Mutating a nanobody against a bacterial HIT family protein

The starting design was a 118-residue nanobody (VHH) that sat against a bacterial HIT family protein using its CDR2 and CDR3 loops. All structures and binding effects described here were computed, and none was measured.

Target sequence: MNCIFCNIDEKRIIAENDGAFAFYDGFPVSQGHILVIPKKHFSNYFEADQQTKDELWKLIDECKEIVDKKLNPDGYNIGINCGEAAGQTVMHLHIHLIPRYKGDIENPRGGVRGVIPDKRIY

Starting nanobody: EVQLVESGGGLVQPGGSLRLSCTASGMSFIDHPTGWYRQAPGNQRELAATISIVGRIKYADSVKGRFTISRDKNTVYLQMNSLKPEDTAVYYCHLEELLNLFTSLHYWGQGTQVTVSS

Modelled complex:
Amino acid sequence: MNCIFCNIDEKRIIAENDGAFAFYDGFPVSQGHILVIPKKHFSNYFEADQQTKDELWKLIDECKEIVDKKLNPDGYNIGINCGEAAGQTVMHLHIHLIPRYKGDIENPRGGVRGVIPDKRIY
Amino acid sequence: EVQLVESGGGLVQPGGSLRLSCTASGMSFIDHPTGWYRQAPGNQRELAATISIVGRIKYADSVKGRFTISRDKNTVYLQMNSLKPEDTAVYYCHLEELLNLFTSLHYWGQGTQVTVSS
């Protein structure tokens, strides 16, 4: 078996729709860090059909409501690593929903620009 | 502090019914996997019924069709019908707090005795 996201323990699923599952990340970068994945196995977001994209983003919205209620974060980052050059290591598409809290880093300016650390601040 | 308190156990004749309740304080059943487990004398604790966060219900084969699990915000229930002597056990309410993909905290009640005997 080559895909750990194809066999997620059903009890770990915290939200679901017809095309997608959501569960907490195994190596969270913040409290409430969620992964949203398609039920179908494929690696590249740009290969997803429109129905799958719709289901993924609907579930992201639902997960935001769950985290808002439980943890009341101050913001979010949403990201997808598409391809090895972008740091993808599990070849099953997963969308990161990362809650952010005031003070969790000293200077958060730039946000997702931090994928290239020296270019985050501008 | 999370506390789970079971009630509704007792002595009943074969074919009878009981309704177990478990009240939670400090945490809601709606936001967490929850269920009922049982332990007969000399045996390991085993699953009887569970509800996932998304509402998926599982029953042990030995109770399917006879037991029904349900929940609301502060209480989880187990309706037990057509009881058999084999159902005699201590029944434990369970709540699981998922911390991340790999780890959880588990909360248990003190248990309530169910005895099915003629």

Positions are numbered sequentially along each chain, not by an antibody scheme. From CDR2, I53 and V54 lay against the target's strand residues I14 and A15, while R56 formed salt bridges with target E10 and E16, close to the like charge of target K39. From CDR3, E96 paired with target K11, and L98 and N100 through S104 gathered around target R12, with part of that stretch reaching the target's F23 to P28. Each candidate was compared with the parent, meaning the best design up to that point.

1. The first candidate combined V54T, K58Y and S104R. V54 had touched target A15, S104 had hydrogen-bonded to target R12, and K58 had no lasting contact. The predicted effect was strongly negative, and no reliable binding pose emerged. An arginine beside target R12 could be repelled, and threonine makes a nonpolar contact more polar, but the three mutations could not be judged separately.

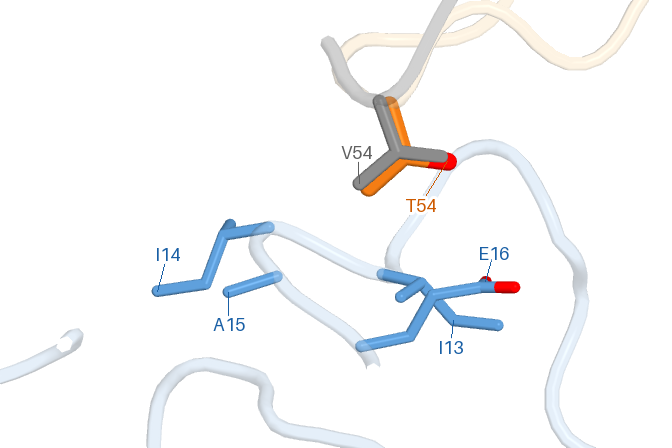
V54T near target I13 to E16, with the old side chain in gray, the new one in orange and target residues in blue. Only one of the repeated predictions is pictured each time, with dashes for its possible hydrogen bonds; the discussion ignores those that don't recur across predictions.

2. L98W enlarged a CDR3 leucine that had rested against target R12. This single mutation was predicted to be very harmful. The nanobody no longer had a well-defined position on the target, probably because the indole ring was too bulky for the space beside R12.

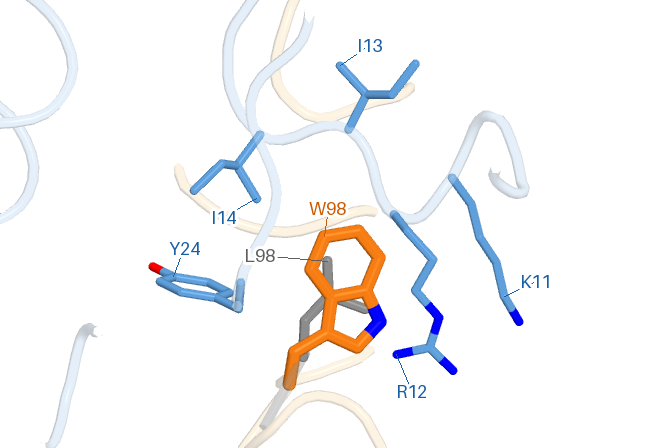
L98W overlaid on the parent's pose, with target K11 to I14 and Y24.

3. N100L, L101I and F102Y changed three consecutive CDR3 residues. N100 had touched target G26 and P28, and F102 had touched G26 and F27. L101 had lain against target I8, R12 and F23 and paired its backbone with Y24, and the backbones at 100 and 101 both bonded to R12. The candidate underperformed badly in silico and gave no trustworthy pose. A β-branched isoleucine might have strained this closely bonded backbone, though either neighboring mutation could also have contributed.

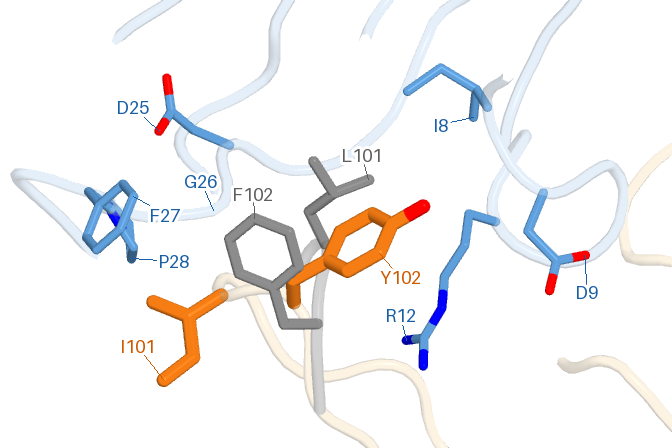
L101I and F102Y overlaid on the parent's pose, near target I8, R12 and D25 to P28.

4. Next came E96Q, F102I and T103I. E96 had formed the salt bridge with target K11, F102 had covered target G26 and F27, and the T103 backbone had bonded to target R12. Together they were predicted to be very harmful, leaving the binding mode unresolved. Losing the charge opposite K11 was one plausible cause and losing the ring beside F27 was another.

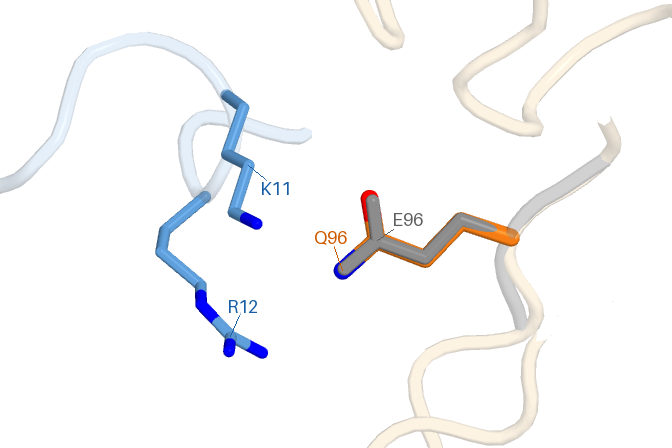
E96Q overlaid on the parent's pose, beside target K11 and R12.

5. I30T replaced a CDR1 isoleucine that made no consistent contact with the target. The candidate outperformed the parent by a wide margin in silico and became the new parent. T30 also stayed clear of the target, and the only added contact was between nanobody V54 and target E16, which hardly explained so large a gain. A smaller, more polar residue may have helped CDR1 and its neighboring loops settle.

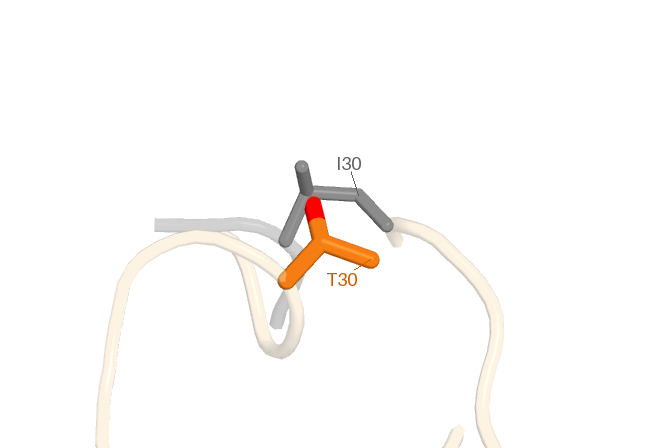
I30T, with no target residue near enough to be drawn.

6. T34S, S52T and L105I were introduced together. S52 in CDR2 had only grazed target E10 and K11, and the other two had no regular contact. The predicted effect was positive, so all three were carried forward with I30T. T52 now rested against E10 and K11, while S34 and I105 remained off the interface. Threonine's extra methyl group may have filled a gap along those long side chains, although it was not tested alone.

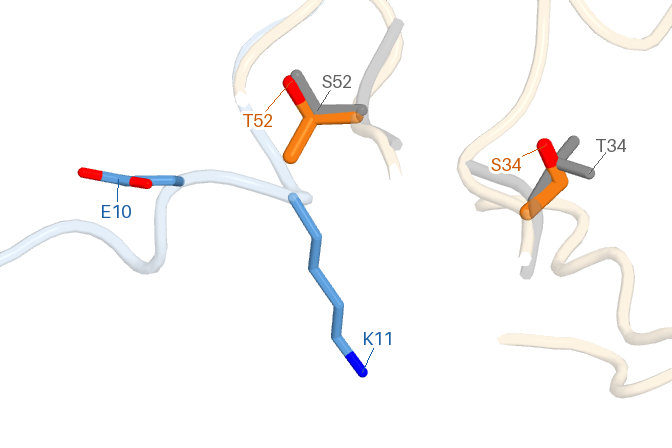
S52T and T34S, shown with target E10 and K11.

7. This candidate carried I53F, L98F and T103R. In the parent, I53 touched target I14, L98 touched target R12 and Y24, and the T103 backbone bonded to R12. It fell far short of the parent in silico. Those contacts survived, and F98 and V54 both reached target I14, but three others disappeared: nanobody P33 with target K11, T52 with target E10, and V54 with target E16. Two rings crowding I14 may have nudged the nanobody out of place, and R103 also brought positive charge near R12.

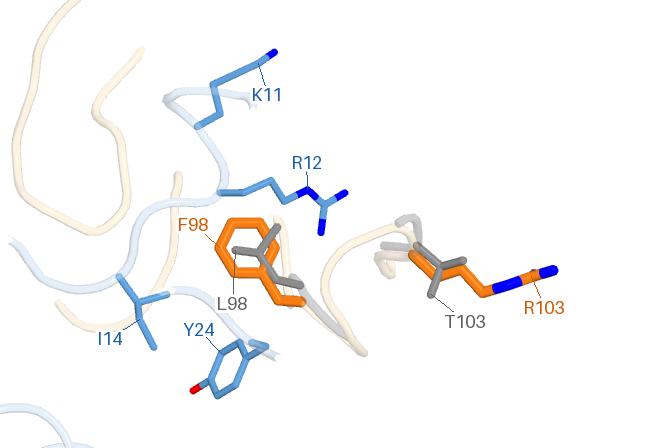
L98F and T103R among target K11, R12, I14 and Y24.

8. N100T altered the residue that touched target G26 and P28 and bonded to target R12 through its backbone. It was predicted to be harmless but brought no gain, and the parent was kept. Threonine made the same contacts, suggesting that another small polar residue could do this largely backbone-based job.

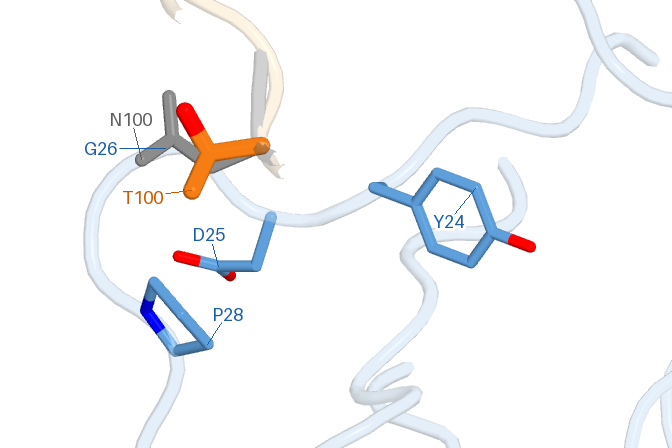
N100T next to target Y24, D25, G26 and P28.

9. N100T was then combined with S28T and F102Y. Nanobody S28 had no steady partner, while N100 and F102 lay along the target's G26 to P28 loop, with N100 also bonded to R12. The predicted effect was neutral, so none was adopted. T100 and Y102 reproduced the old contacts and T28 added none, as might be expected of conservative substitutions.

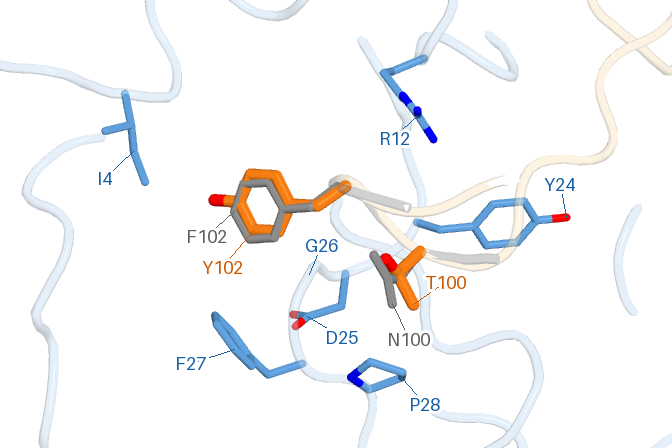
N100T and F102Y near target I4, R12 and Y24 to P28.

10. F102Y on its own added a hydroxyl to the ring lying against target G26 and F27. The candidate matched the parent in silico without replacing it. Tyrosine kept both contacts, so the ring was probably the useful part. This made N100L or L101I the likelier cause of the loss in candidate 3, though the parent had been different then.

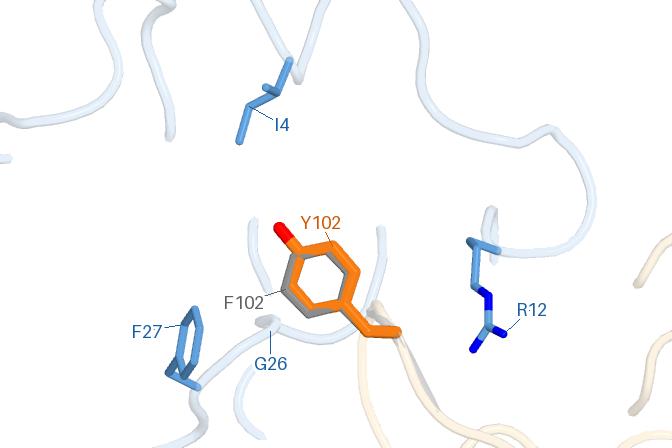
F102Y with target I4, R12, G26 and F27.

11. L98W was tried again on the current parent, in which the leucine touched both target R12 and Y24. Once more the predicted effect was strongly negative, and no dependable pose was found. The mutations gained since candidate 2 had apparently made no room for tryptophan.

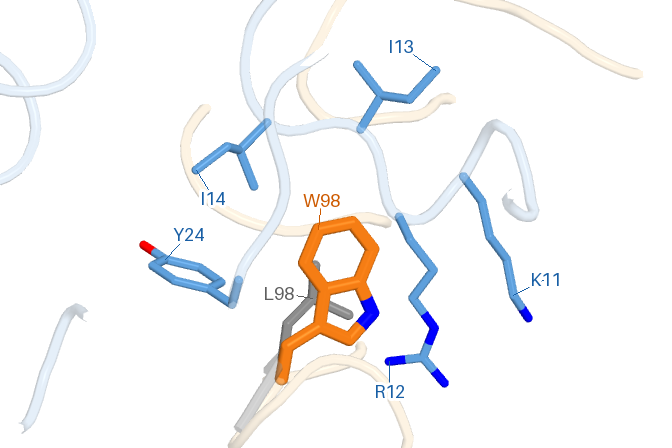
L98W beside target K11 to I14 and Y24.

12. P33D, E96D and T103W changed CDR1 and CDR3 together. P33 had leaned on target K11, E96 had formed salt bridges with target K11 and R12, and the T103 backbone had bonded to R12. The set was predicted to be very harmful, and the complex could not be placed with confidence. Extra negative charge near this basic patch was not enough. Aspartate may have been too short at 96, but the lost proline or the large tryptophan could equally have been responsible.

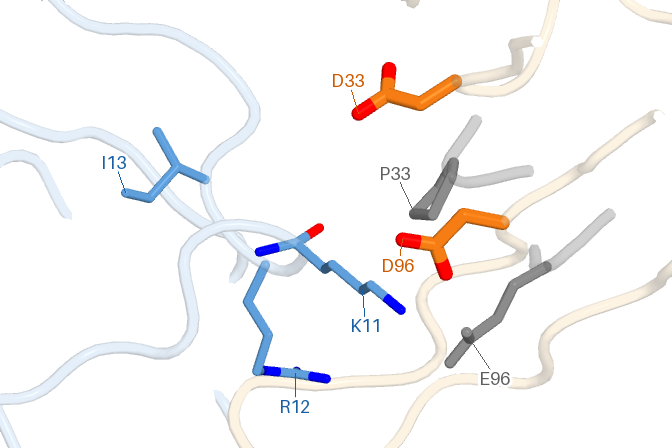
E96D and P33D near target K11, R12 and I13.

13. I57L swapped a CDR2 residue with no persistent target contact for its isomer. The mutation was predicted to be harmless, and the parent stayed unchanged. Leucine found no partner on the target either, which probably explained why the branching mattered so little.

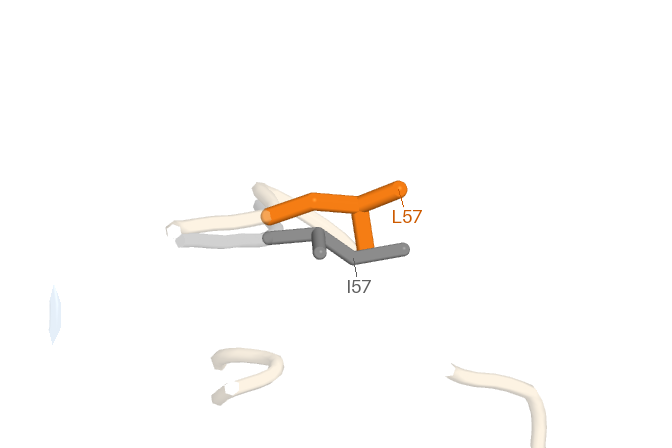
I57L, with no target residue within drawing range.

14. S28T was tested alone, at a CDR1 position that lay off the interface. It made no appreciable difference in silico and was not retained. T28 likewise formed no stable contact, in keeping with the neutral result of candidate 9.

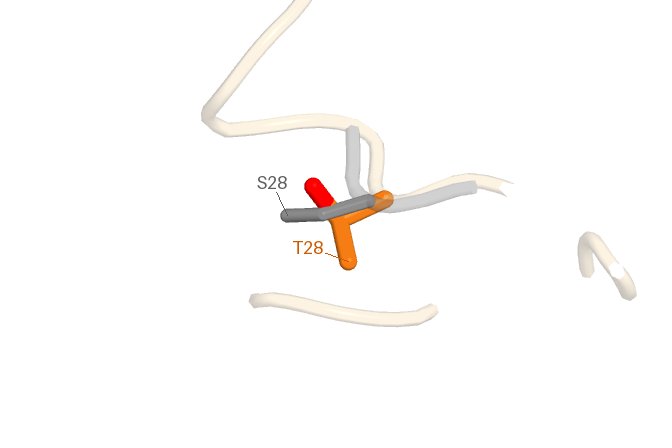
S28T, with no target residue close enough to appear.

15. T52S restored the original serine and came with I53F and L98F. T52 had touched target E10 and K11, I53 had touched target I14, and L98 had touched target R12 and Y24. The candidate underperformed severely in silico. F53 additionally reached target I66, F98 reached I14, and nanobody H32 bonded to target K70. However, S52 lost its contacts, P33 and E96 stopped resting against target K11, and R56 stopped resting against target E10. As in candidate 7, the two phenylalanines coincided with a looser hold on E10 and K11, which cast suspicion on the pair without isolating either.

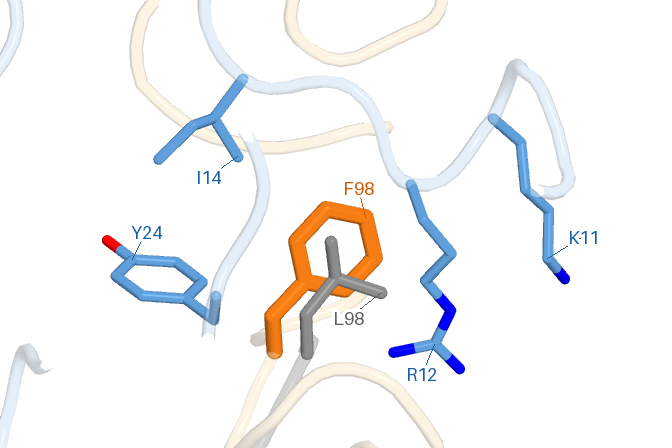
L98F with target K11, R12, I14 and Y24.

16. Another candidate brought together T52L, V54L and S104P. T52 had sat against target E10 and K11, V54 against target I13, A15 and E16, and S104 had hydrogen-bonded to target R12. The predicted effect was sharply negative, with no convincing pose. The longer leucines may have crowded CDR2, while proline removed a hydroxyl and restricted the CDR3 backbone. Their individual shares were unknown.

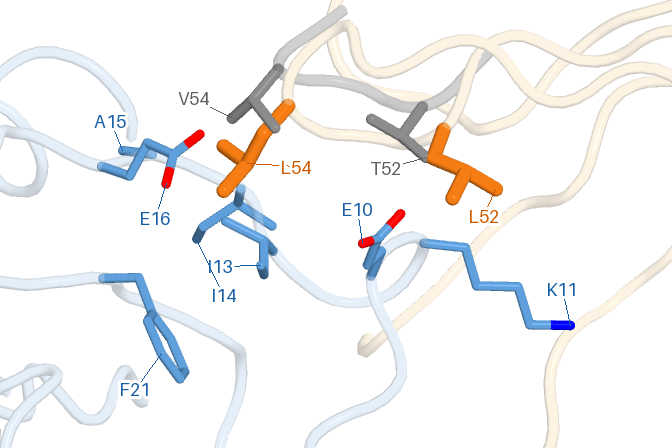
V54L and T52L overlaid on the parent's pose, near target E10, K11 and I13 to E16.

17. L101Y changed the leucine that nestled among target I8, R12 and F23 while its backbone bonded to R12, Y24 and D25. It was predicted to be harmless, though no better, and was not carried forward. Tyrosine kept the backbone bonds and the contacts with R12 and F23. It gave up I8 but gained a hydrogen bond to the backbone of target D9, and nanobody N100 lost touch with target G26. These changes appeared to balance out.

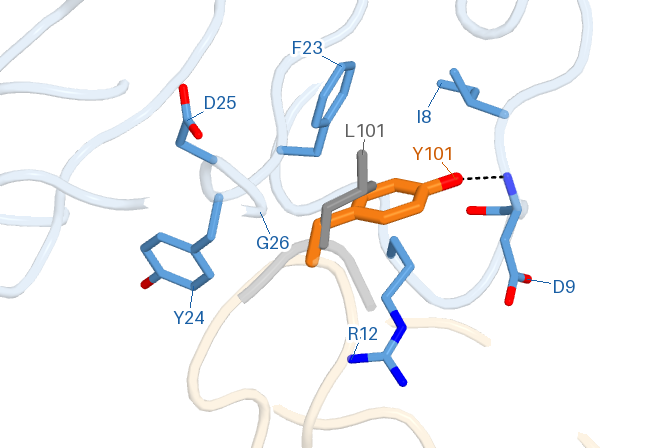
L101Y among target I8, D9, R12 and F23 to G26.

18. L101N put a small polar amide at the same position, where leucine had met target I8, R12 and F23. This candidate underperformed in silico. N101 left that site, touching target F27 and pairing its backbone with G26 instead of Y24 and D25. Nanobody L99 and F102 picked up contacts with target R12, but E96 lost its salt bridge to R12, and N100 lost both R12 and G26. A sizeable, mostly nonpolar side chain, such as leucine or tyrosine, seemed necessary to hold the loop in register.

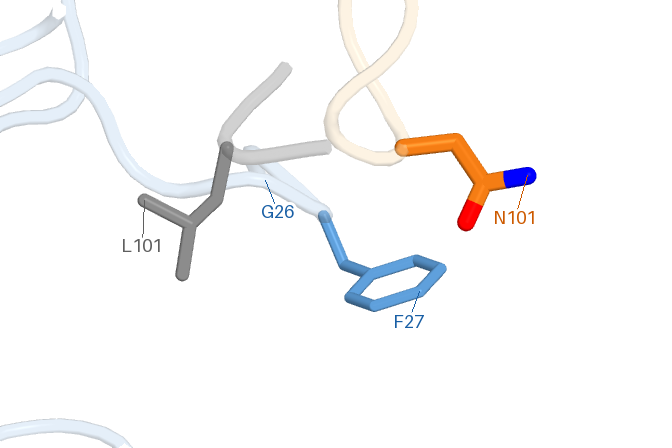
L101N with target G26 and F27, the parent overlaid on the candidate's pose.

19. L98S shrank the leucine that lay against target R12 and Y24. The mutation was predicted to be very harmful. Serine hydrogen-bonded to R12, and nanobody D31 gained a salt bridge with target K70. However, L101 lost target I8 and its backbone bond with Y24, and N100 lost target P28. Given the tryptophan results as well, position 98 seemed to need a medium-sized hydrophobic residue to support the rest of CDR3.

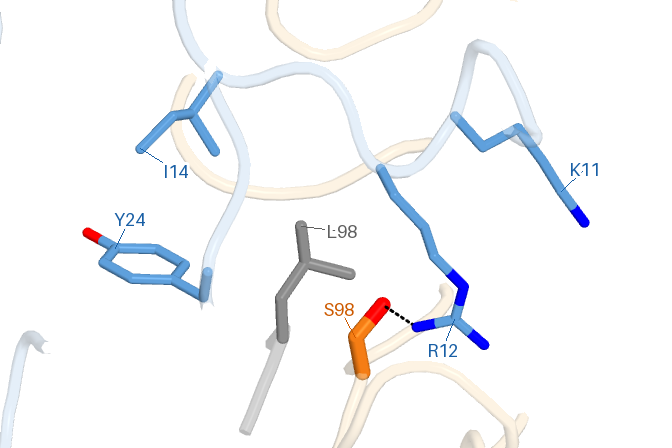
L98S near target K11, R12, I14 and Y24.

The best design overall was candidate 6, which carried I30T, T34S, S52T and L105I. It far outperformed the starting design in silico, and its interface was predicted with confidence.

Final nanobody: EVQLVESGGGLVQPGGSLRLSCTASGMSFTDHPSGWYRQAPGNQRELAATITIVGRIKYADSVKGRFTISRDKNTVYLQMNSLKPEDTAVYYCHLEELLNLFTSIHYWGQGTQVTVSS

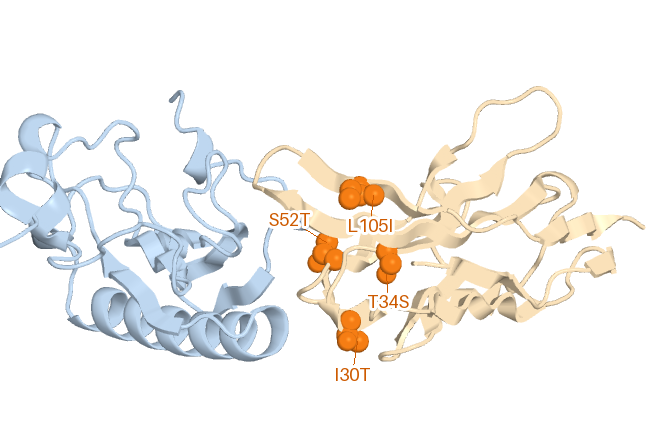
The whole final complex, with the target in pale blue, the nanobody in pale orange and the side chains that differ from the start as orange spheres.

The predictions favored a CDR3 that enclosed target R12, with backbone bonds from positions 100, 101 and 103, a hydrogen bond from S104, and E96 pairing with both K11 and R12. Nanobody position 98 was especially sensitive, with leucine preferred over both larger and smaller residues. Position 101 suited leucine or tyrosine against target F23. Along the target's G26 to P28 loop, asparagine or threonine served at 100 and phenylalanine or tyrosine at 102.

In CDR2, the favored design had compact T52, I53 and V54 along the target's E10 to E16 stretch and R56 opposite the two glutamates, although none of these was varied alone. The large predicted gain came from threonine at 30, outside the interface. The predictions argued against tryptophan or serine at 98, asparagine at 101 and, less certainly, phenylalanines at both 53 and 98. New contacts at the edge, such as those with target K70, did not make up for a weakened hold on the center of the site.